Mutations in a 66-residue minibinder against an NTP transferase domain-containing protein

The target is an NTP transferase domain-containing protein from Hydrogenophaga; the sequence shown may be one domain of it.

Target sequence: MTTTALILAAGAGQRLGSIPKCLVRLGGRTLLQRLLESLQALPAVNTVLVVGGPHGAAILRHLNTLPRALWPLVVRNPQPGDDPSDSLHTGLRHLTAMPDRLLVLLADLPLLDASALQAALDAFDRRERGLHALVPTVNGQPGHPVVLDEIACATLRGRGHGGLRAWRRDQPDAVAAWPTDNPRHVRDLDTPDDLERLAQDTGLPVSLPSTEAPPPSGAVIG

Starting design: SKKLEKELEKVIKKIAKEKDAEKVNKYADEIDEIFEKYGVGPYFITIRKNDDGKYEAKVEIREEDQ

In silico complex, binder last:
């Protein structure tokens, strides 16, 4: 059984001042570092990070500060659009063999940890026969990670375009909606209010990335 | 083409000696420009960190089925 995590990190973060959201720090650690550590805690996951857009250098610089064991395979997206589907298809086209399980992850879900990821994989493994994907839902809201089997990966790659939402709309009989009470599956980071709420809910300082150094110790959003 | 391969080889050699992430990313941008110049695609640039802390870049040209 092969499991690949595909992390899409090409977003511009325009509502947060055009910052790399994955480099926002929660309790002193970037969201990207937290995600890579969560993925490393899972059994035998191959991690691919699709990087493009204005933030590529900052992301590589950050990865260089991390232990080698946390390094993903970095795949560049040479034509980074505003739509995460460009990065999704860059990752899919890079795969030479479709994995048994593909986790599709956005880097803007600050609370999505190893236990939540494992729960999604466990639910995927228990899906009904004939279903090729799992989408967590929280009060009917679709969330993350989306988990695809080999057939769904091949079908999505064969389309050559469009994101997971469009694919689900066109393939509703292939998707298991997995209801869960865990809000971590739908908590993203998109606006300044989201940063404040994250700090309040966790009790941890939240800071934005800088071009050269972490913010001073007194710079807490919240 | 042979010109494309020579231009790519020069940049890949620069990346292989590099530890500075900003320079690696800048060289990867040069690879994108080379491919745009020659109109060749599809291609992929992949990057990983090797044991001595330097970057390894790989450029793969994929031919589409006819």
């Amino acid at each position: 059984m092969t499991t690949t995590a595909l992390i899409l990190a090409a977003g511009a973060g325009q509502r947060l001042g055009s910052i790399p959201k994955c480099l926002v720090r929660l309790g002193g650690r970037t969201l990207l570092q937290r995600l890579l550590e969560s993925l490393q805690a899972l059994p035998a996951v191959n991690t691919v990070l699709v990087v493009g857009g204005p933030h590529g250098a900052a992301i590589l610089r950050h990865l260089n500060t991390l232990p080698r064991a946390l390094w993903p395979l970095v795949v560049r997206n040479p034509q980074p659009g505003d739509d995460p589907s460009d990065s999704l298809h860059t990752g899919l086209r890079h795969l030479t063999a479709m994995p048994d399980r593909l986790l599709v992850l956005l880097a803007d879900l600050p609370l999505l940890d190893a236990s939540a990821l494992q729960a999604a994989l466990d639910a995927f493994d228990r899906r009904e026969r004939g279903l090729h994907a799992l989408v967590p839902t929280v009060n009917g809201q679709p969330g993350h990670p989306v988990v695809l089997d080999e057939i769904a990966c091949a079908t999505l790659r064969g389309r050559g375009h469009g994101g997971l939402r469009a694919w689900r709309r066109d393939q509703p009989d292939a998707v298991a909606a997995w209801p869960t009470d865990n809000p971590r599956h739908v908590r993203d980071l998109d606006t300044p209010d989201d940063l404040e709420r994250l700090a309040q809910d966790t009790g941890l300082p939240v800071s934005l990335p800088s071009t050269e150094a972490p913010p001073p110790s007194g710079a807490v959003i919240g | 083409s042979k010109k494309l391969e020579k231009e790519l080889e020069k940049v890949i050699k620069k990346i292989a000696k590099e530890k500075d992430a900003e320079k690696v990313n800048k060289y990867a941008d040069e690879i994108d420009e080379i491919f745009e110049k020659y109109g060749v695609g599809p291609y992929f640039i992949t990057i990983r960190k090797n044991d001595d802390g330097k970057y390894e870049a790989k450029v793969e040209i994929r031919e589409e089925d006819q």

Every structure, contact and outcome described here was computed, and none was measured in an experiment.

The first design carried a single mutation, Y55F, on the binder's second strand. Y55 packed on the target's W71, and its side chain hydrogen-bonded to the backbone of the target's L60. Predicted binding was improved, and Y55F was carried forward. F55 still packed on W71 but no longer made the hydrogen bond. A likely reason is that the hydroxyl cost more to bury beside an aromatic ring than its hydrogen bond returned.

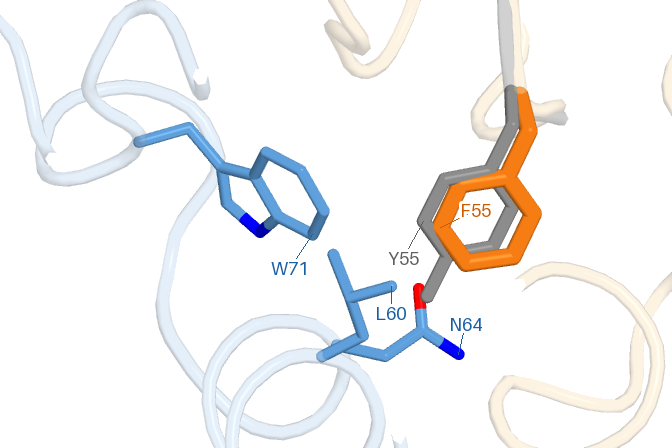
Y55F near the target's L60, N64 and W71, with the old side chain in gray, the new one in orange and the target's residues in blue. Dashes in these pictures mark polar contacts in a single prediction; a bond that most other predictions lack is treated as absent in the text.

Next came R62I, in a loop near the binder's C-terminal end. The side chain of R62 hydrogen-bonded to the backbone of the target's R93 and H94, though it also sat near the like charge of the target's R157. This design scored below the working design, so R62 was kept. I62 packed on R93, and the binder's F44 gained a contact with the target's T90. Isoleucine cannot hydrogen-bond through its side chain, and that loss probably outweighed the relief of the like charges.

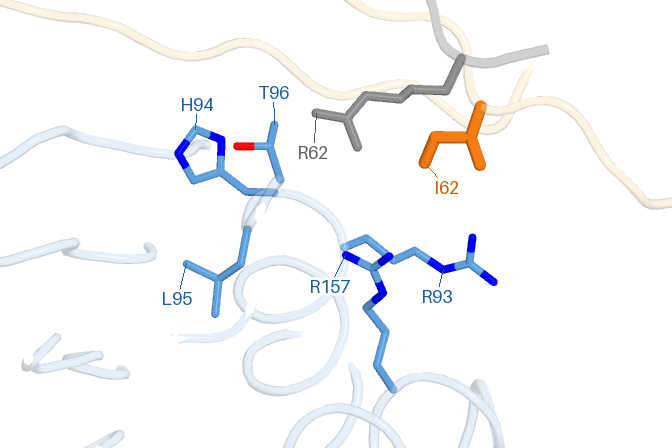
R62I near the target's R93, H94, L95, T96 and R157.

The following design combined N25W and D32E on helix 2 with D51Q in a loop. N25 packed on the target's L60 and hydrogen-bonded to R76, D32 formed a salt bridge with R76 and packed on P78, and D51 only grazed R68. Predicted binding was greatly improved, and all three mutations were carried forward. W25 now packed on the target's V51, G56, A57, L60 and R76, while its backbone hydrogen-bonded to R76. E32 kept the contacts of D32, and Q51 was as peripheral as D51. The large aromatic surface of W25 is the likeliest source of the gain, though this design alone cannot separate the three.

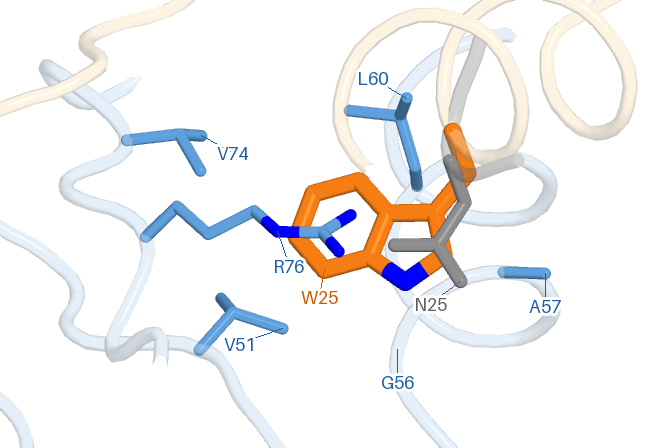
N25W near the target's V51, G56, A57, L60, V74 and R76.

K19E, F44M and K49F were then made together. The backbone of K19, in a loop, hydrogen-bonded to the target's N64. On strand 1, F44 packed on R93 and H94, while K49 hydrogen-bonded to N64 through its side chain and to R68 through its backbone, and packed on W71. The result scored far below the working design, and none of the three was kept. E19 lost its hydrogen bond. M44 held R93 and H94 and added V75, and F49 packed on L63, N64 and W71. One plausible factor is that phenylalanine cannot replace lysine's polar contact with N64, but the three effects cannot be told apart.

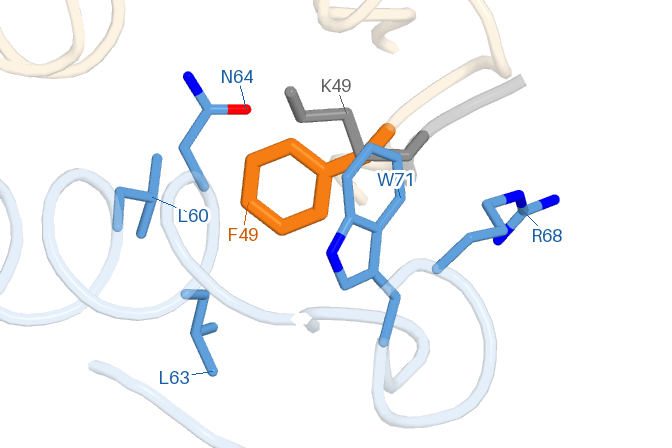
K49F near the target's L60, L63, N64, R68 and W71.

E22L, on helix 2, was tried with Y43H and N50H on strand 1. E22 formed a salt bridge with the target's R61, Y43 packed on P78, and the backbone of N50 hydrogen-bonded to R68. Predicted binding was essentially unchanged, and the working design stayed as it was. L22 packed on A57 instead of pairing with R61, H43 made no steady contact, and H50 scarcely reached R68. The binder's I45, I47 and K49 gained contacts while K19 and E32 lost theirs, so gains and losses may have roughly cancelled.

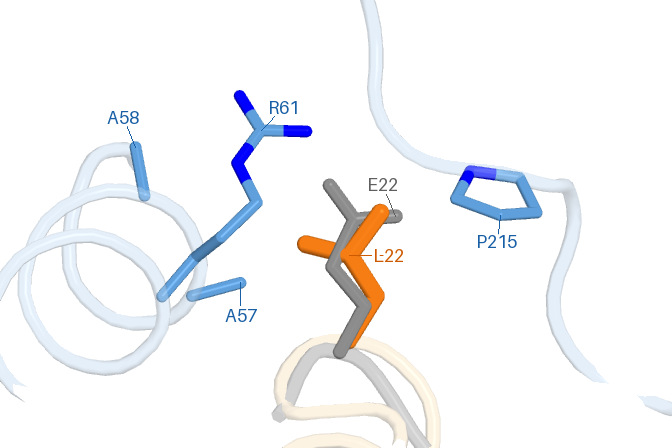
E22L near the target's A57, A58, R61 and P215.

The next set was E22D on helix 2, F44I on strand 1 and V59T on strand 2. E22 held its salt bridge with the target's R61, F44 packed on R93 and H94, and V59 had no steady contact with the target. This design scored above the working design, and all three mutations were carried forward. D22 kept the salt bridge, I44 still packed on R93 and H94, and T59 remained without a target contact. A few contacts elsewhere were lost and none was gained, so the contacts do not explain the improvement, and it cannot be assigned to any one mutation.

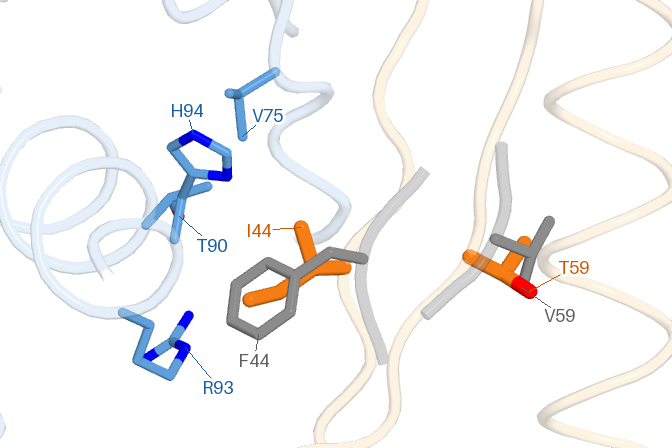
F44I and V59T near the target's V75, T90, R93 and H94.

D29Q, on helix 2, was joined by K49M and N50Y on strand 1. D29 formed a salt bridge with the target's R76, K49 hydrogen-bonded to N64 and packed on W71, and N50 only skimmed R68. Predicted binding was reduced, and the three were dropped. Q29 hardly met R76, M49 packed on L63 and W71 without the hydrogen bond, and Y50 brushed W71. The binder's F55 also lost its packing on W71. Glutamine has no charge to pair with arginine, which probably contributed, although the other two mutations may have done so as well.

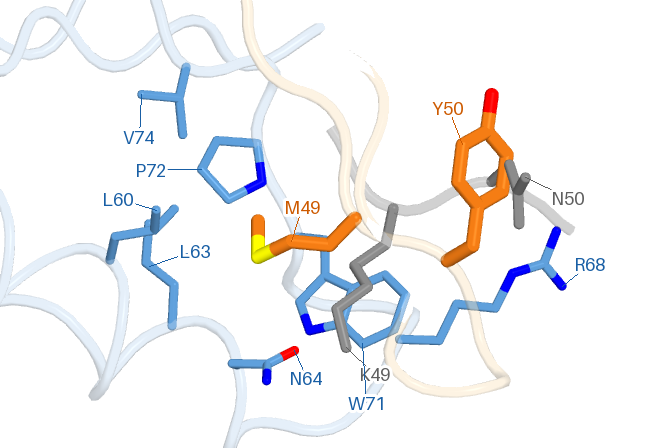
K49M and N50Y near the target's L60, L63, N64, R68, W71, P72 and V74.

Another design carried E32K on helix 2, Y43F on strand 1 and D65E in the C-terminal loop. E32 formed a salt bridge with the target's R76 and packed on P78, Y43 also packed on P78, and D65 touched nothing on the target steadily. The outcome was below the working design, which was retained. K32 had only a faint contact with P78, F43 had none that was steady, and neither did E65. Putting a positive charge near R76, where a negative one had been, is the likeliest fault, though it was not tested alone.

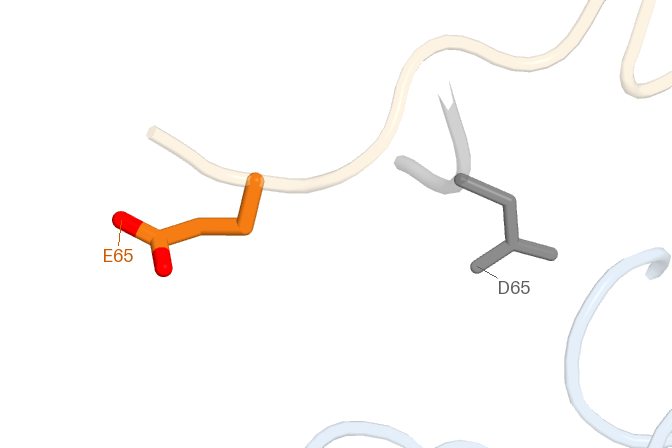
D65E, with the earlier binder laid onto the new pose; no target residue is close enough to be drawn.

D29W on helix 2, Y43W on strand 1 and E64D in the C-terminal loop followed. D29 was still in its salt bridge with the target's R76, Y43 packed on P78, and E64 had no steady target contact. Predicted binding was reduced, and the mutations were not kept. W29 packed on R76, but the salt bridge was gone, as was the hydrogen bond from W25's backbone to R76. W43 just reached P78, and D64 made no steady contact. Tryptophan's size apparently did not make up for the lost charge at position 29, with the caveat that W43 changed too.

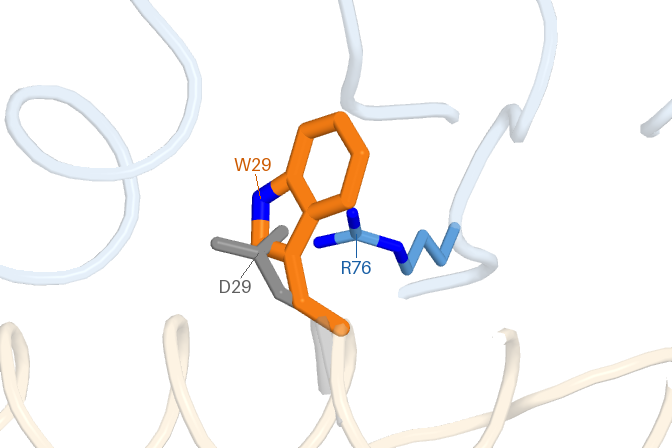
D29W near the target's R76.

W25N, E32D and Q51D returned three positions to their starting residues. W25 packed on the target's V51, G56, A57, L60 and R76, with a backbone hydrogen bond to R76; E32 formed a salt bridge with R76 and packed on P78; and Q51 lay at the edge of R68. The design scored far below the working design, and the three residues stayed W, E and Q. N25 packed only on A57 and L60 and hydrogen-bonded to the backbone of A57. D32 kept both contacts of E32, and D51 gained a salt bridge with R68. The shrunken contact surface at position 25 is the probable main cause, since the other two positions kept or gained contacts.

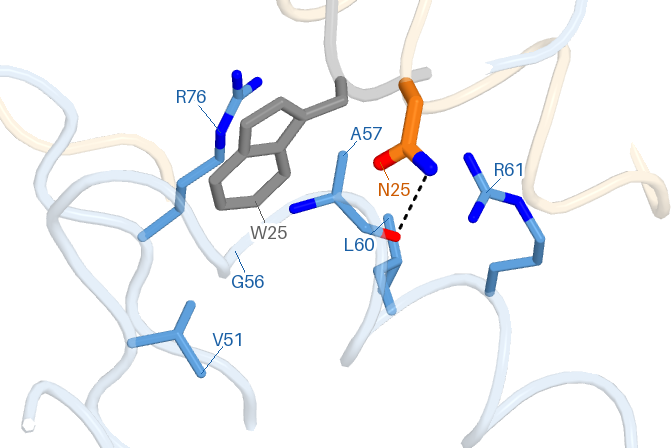
W25N near the target's V51, G56, A57, L60, R61 and R76.

A21Y and D29Q, on helix 2, were combined with I44L on strand 1. A21 packed on the target's L60 and R61, D29 formed its salt bridge with R76, and I44 packed on R93 and H94. Predicted binding was greatly reduced, and the working design was unchanged. The model gave no binding arrangement that could be trusted, so new contacts cannot be described. Tyrosine may simply be too bulky where alanine sat close to the target, but the blame cannot be divided.

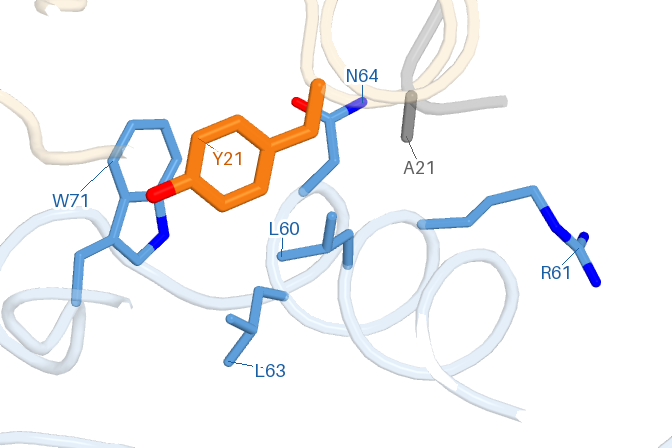
A21Y near the target's L60, R61, L63, N64 and W71.

K19I in a loop, W25K on helix 2 and I45M on strand 1 came next. K19's backbone hydrogen-bonded to the target's N64, W25 had its broad packing from V51 to R76, and I45 paired backbone to backbone with R76. This design also fell far below the working design and was set aside. Its predicted placement was again too uncertain to read contacts from. Lysine at position 25 would put a positive charge near R76 and remove the aromatic surface, a plausible though unisolated cause.

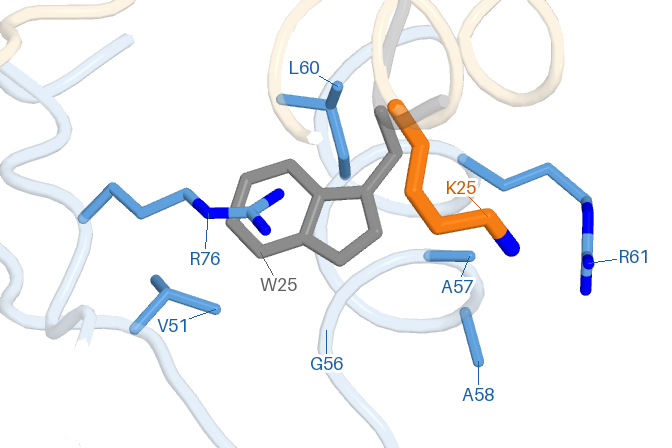
W25K, with the variant laid onto the earlier design's pose, near the target's V51, G56, A57, A58, L60, R61 and R76.

E32D was then made alone. E32, on helix 2, formed a salt bridge with the target's R76 and packed on P78. Predicted binding was about the same, and E32 was kept. D32 preserved the salt bridge but not the packing on P78, and Y43 lost its packing there too. Either acid can pair with R76, which probably matters more than the touch on P78.

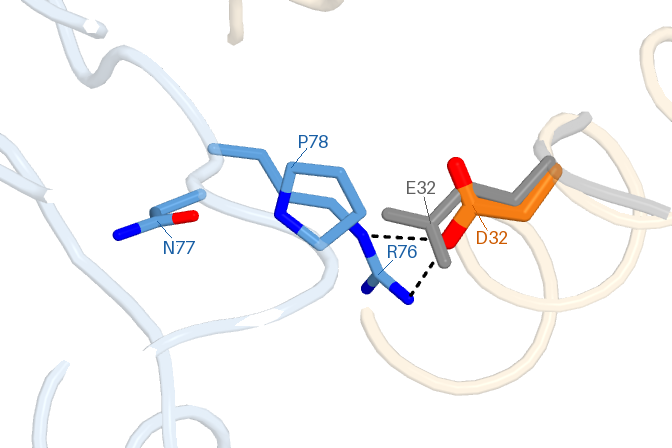
E32D near the target's R76, N77 and P78.

I45Q was also a single mutation, in the middle of strand 1, where I45 paired backbone to backbone with the target's R76. Predicted binding was reduced, and I45 was retained. Q45 kept the backbone pairing and even packed on R76, but W25's backbone lost its hydrogen bond to the same residue. That loss may matter, yet the contacts explain the result only in part.

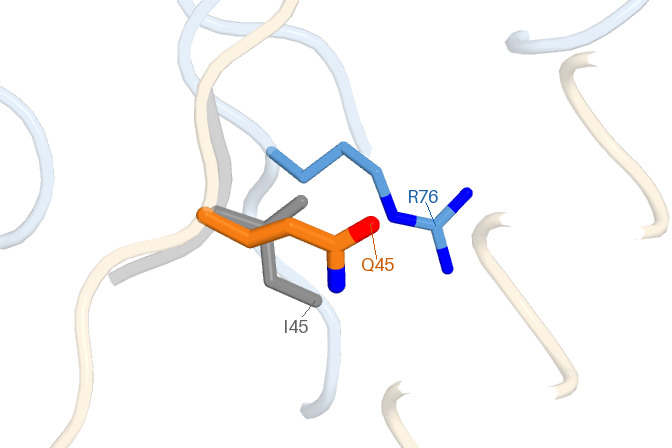
I45Q near the target's R76.

The last design joined A28E on helix 2, P42G in a loop and Y43V on strand 1. A28 packed on the target's R76, P42 was at the margin of R93, and Y43 packed on P78. It scored far below the working design, and none of the mutations was kept. No dependable pose was predicted. Glutamate's charge could in principle suit R76, so its greater size in alanine's place is one possible problem; glycine's flexibility at position 42 is another.

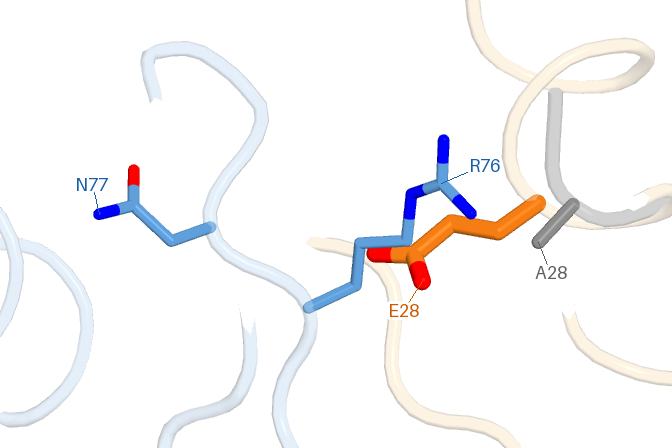
A28E, with the variant laid onto the earlier design's pose, near the target's R76 and N77.

The overall best was therefore the design that added E22D, F44I and V59T to Y55F, N25W, D32E and D51Q. Its predicted binding was far above that of the starting design.

Final design: SKKLEKELEKVIKKIAKEKDADKVWKYADEIEEIFEKYGVGPYIITIRKNQDGKFEAKTEIREEDQ

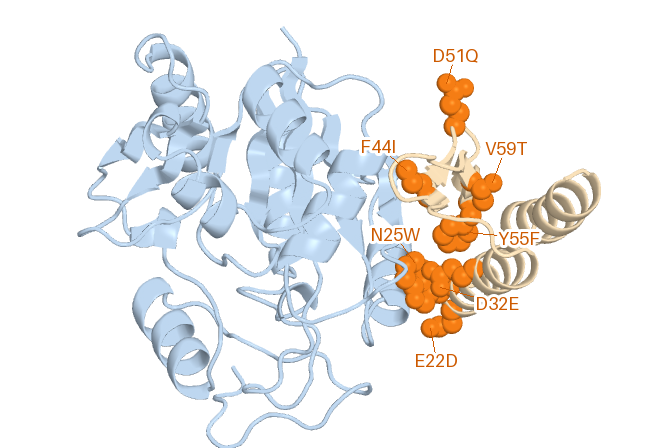
The whole final complex, with the target in pale blue, the binder in pale orange and the side chains that differ from the start as orange spheres.

The predictions favor a binder that presents helix 2 and strand 1 to this target, with support from F55 and R62. Position 25 appears to want a large aromatic side chain over V51, A57 and L60: tryptophan was present in the best designs, and sets with asparagine or lysine there did far worse. R76 favors acids opposite it. Aspartate or glutamate served equally well at position 32, while the sets with lysine there, or with glutamine or tryptophan at position 29, lost ground.

Position 55 favors phenylalanine over tyrosine beside W71, and position 62 favors arginine over isoleucine, both shown by single mutations. Isoleucine is preferred to glutamine at position 45. Lysine at position 49, which reaches both N64 and W71, looks worth keeping, since the sets with phenylalanine or methionine there fell. Small alanines at 21 and 28 also seem prudent, though their replacements were tested only in company. Position 22 is more forgiving. Above all, the predictions advise against placing positive charge near R76, or giving up R62's hydrogen bonds for a greasy side chain.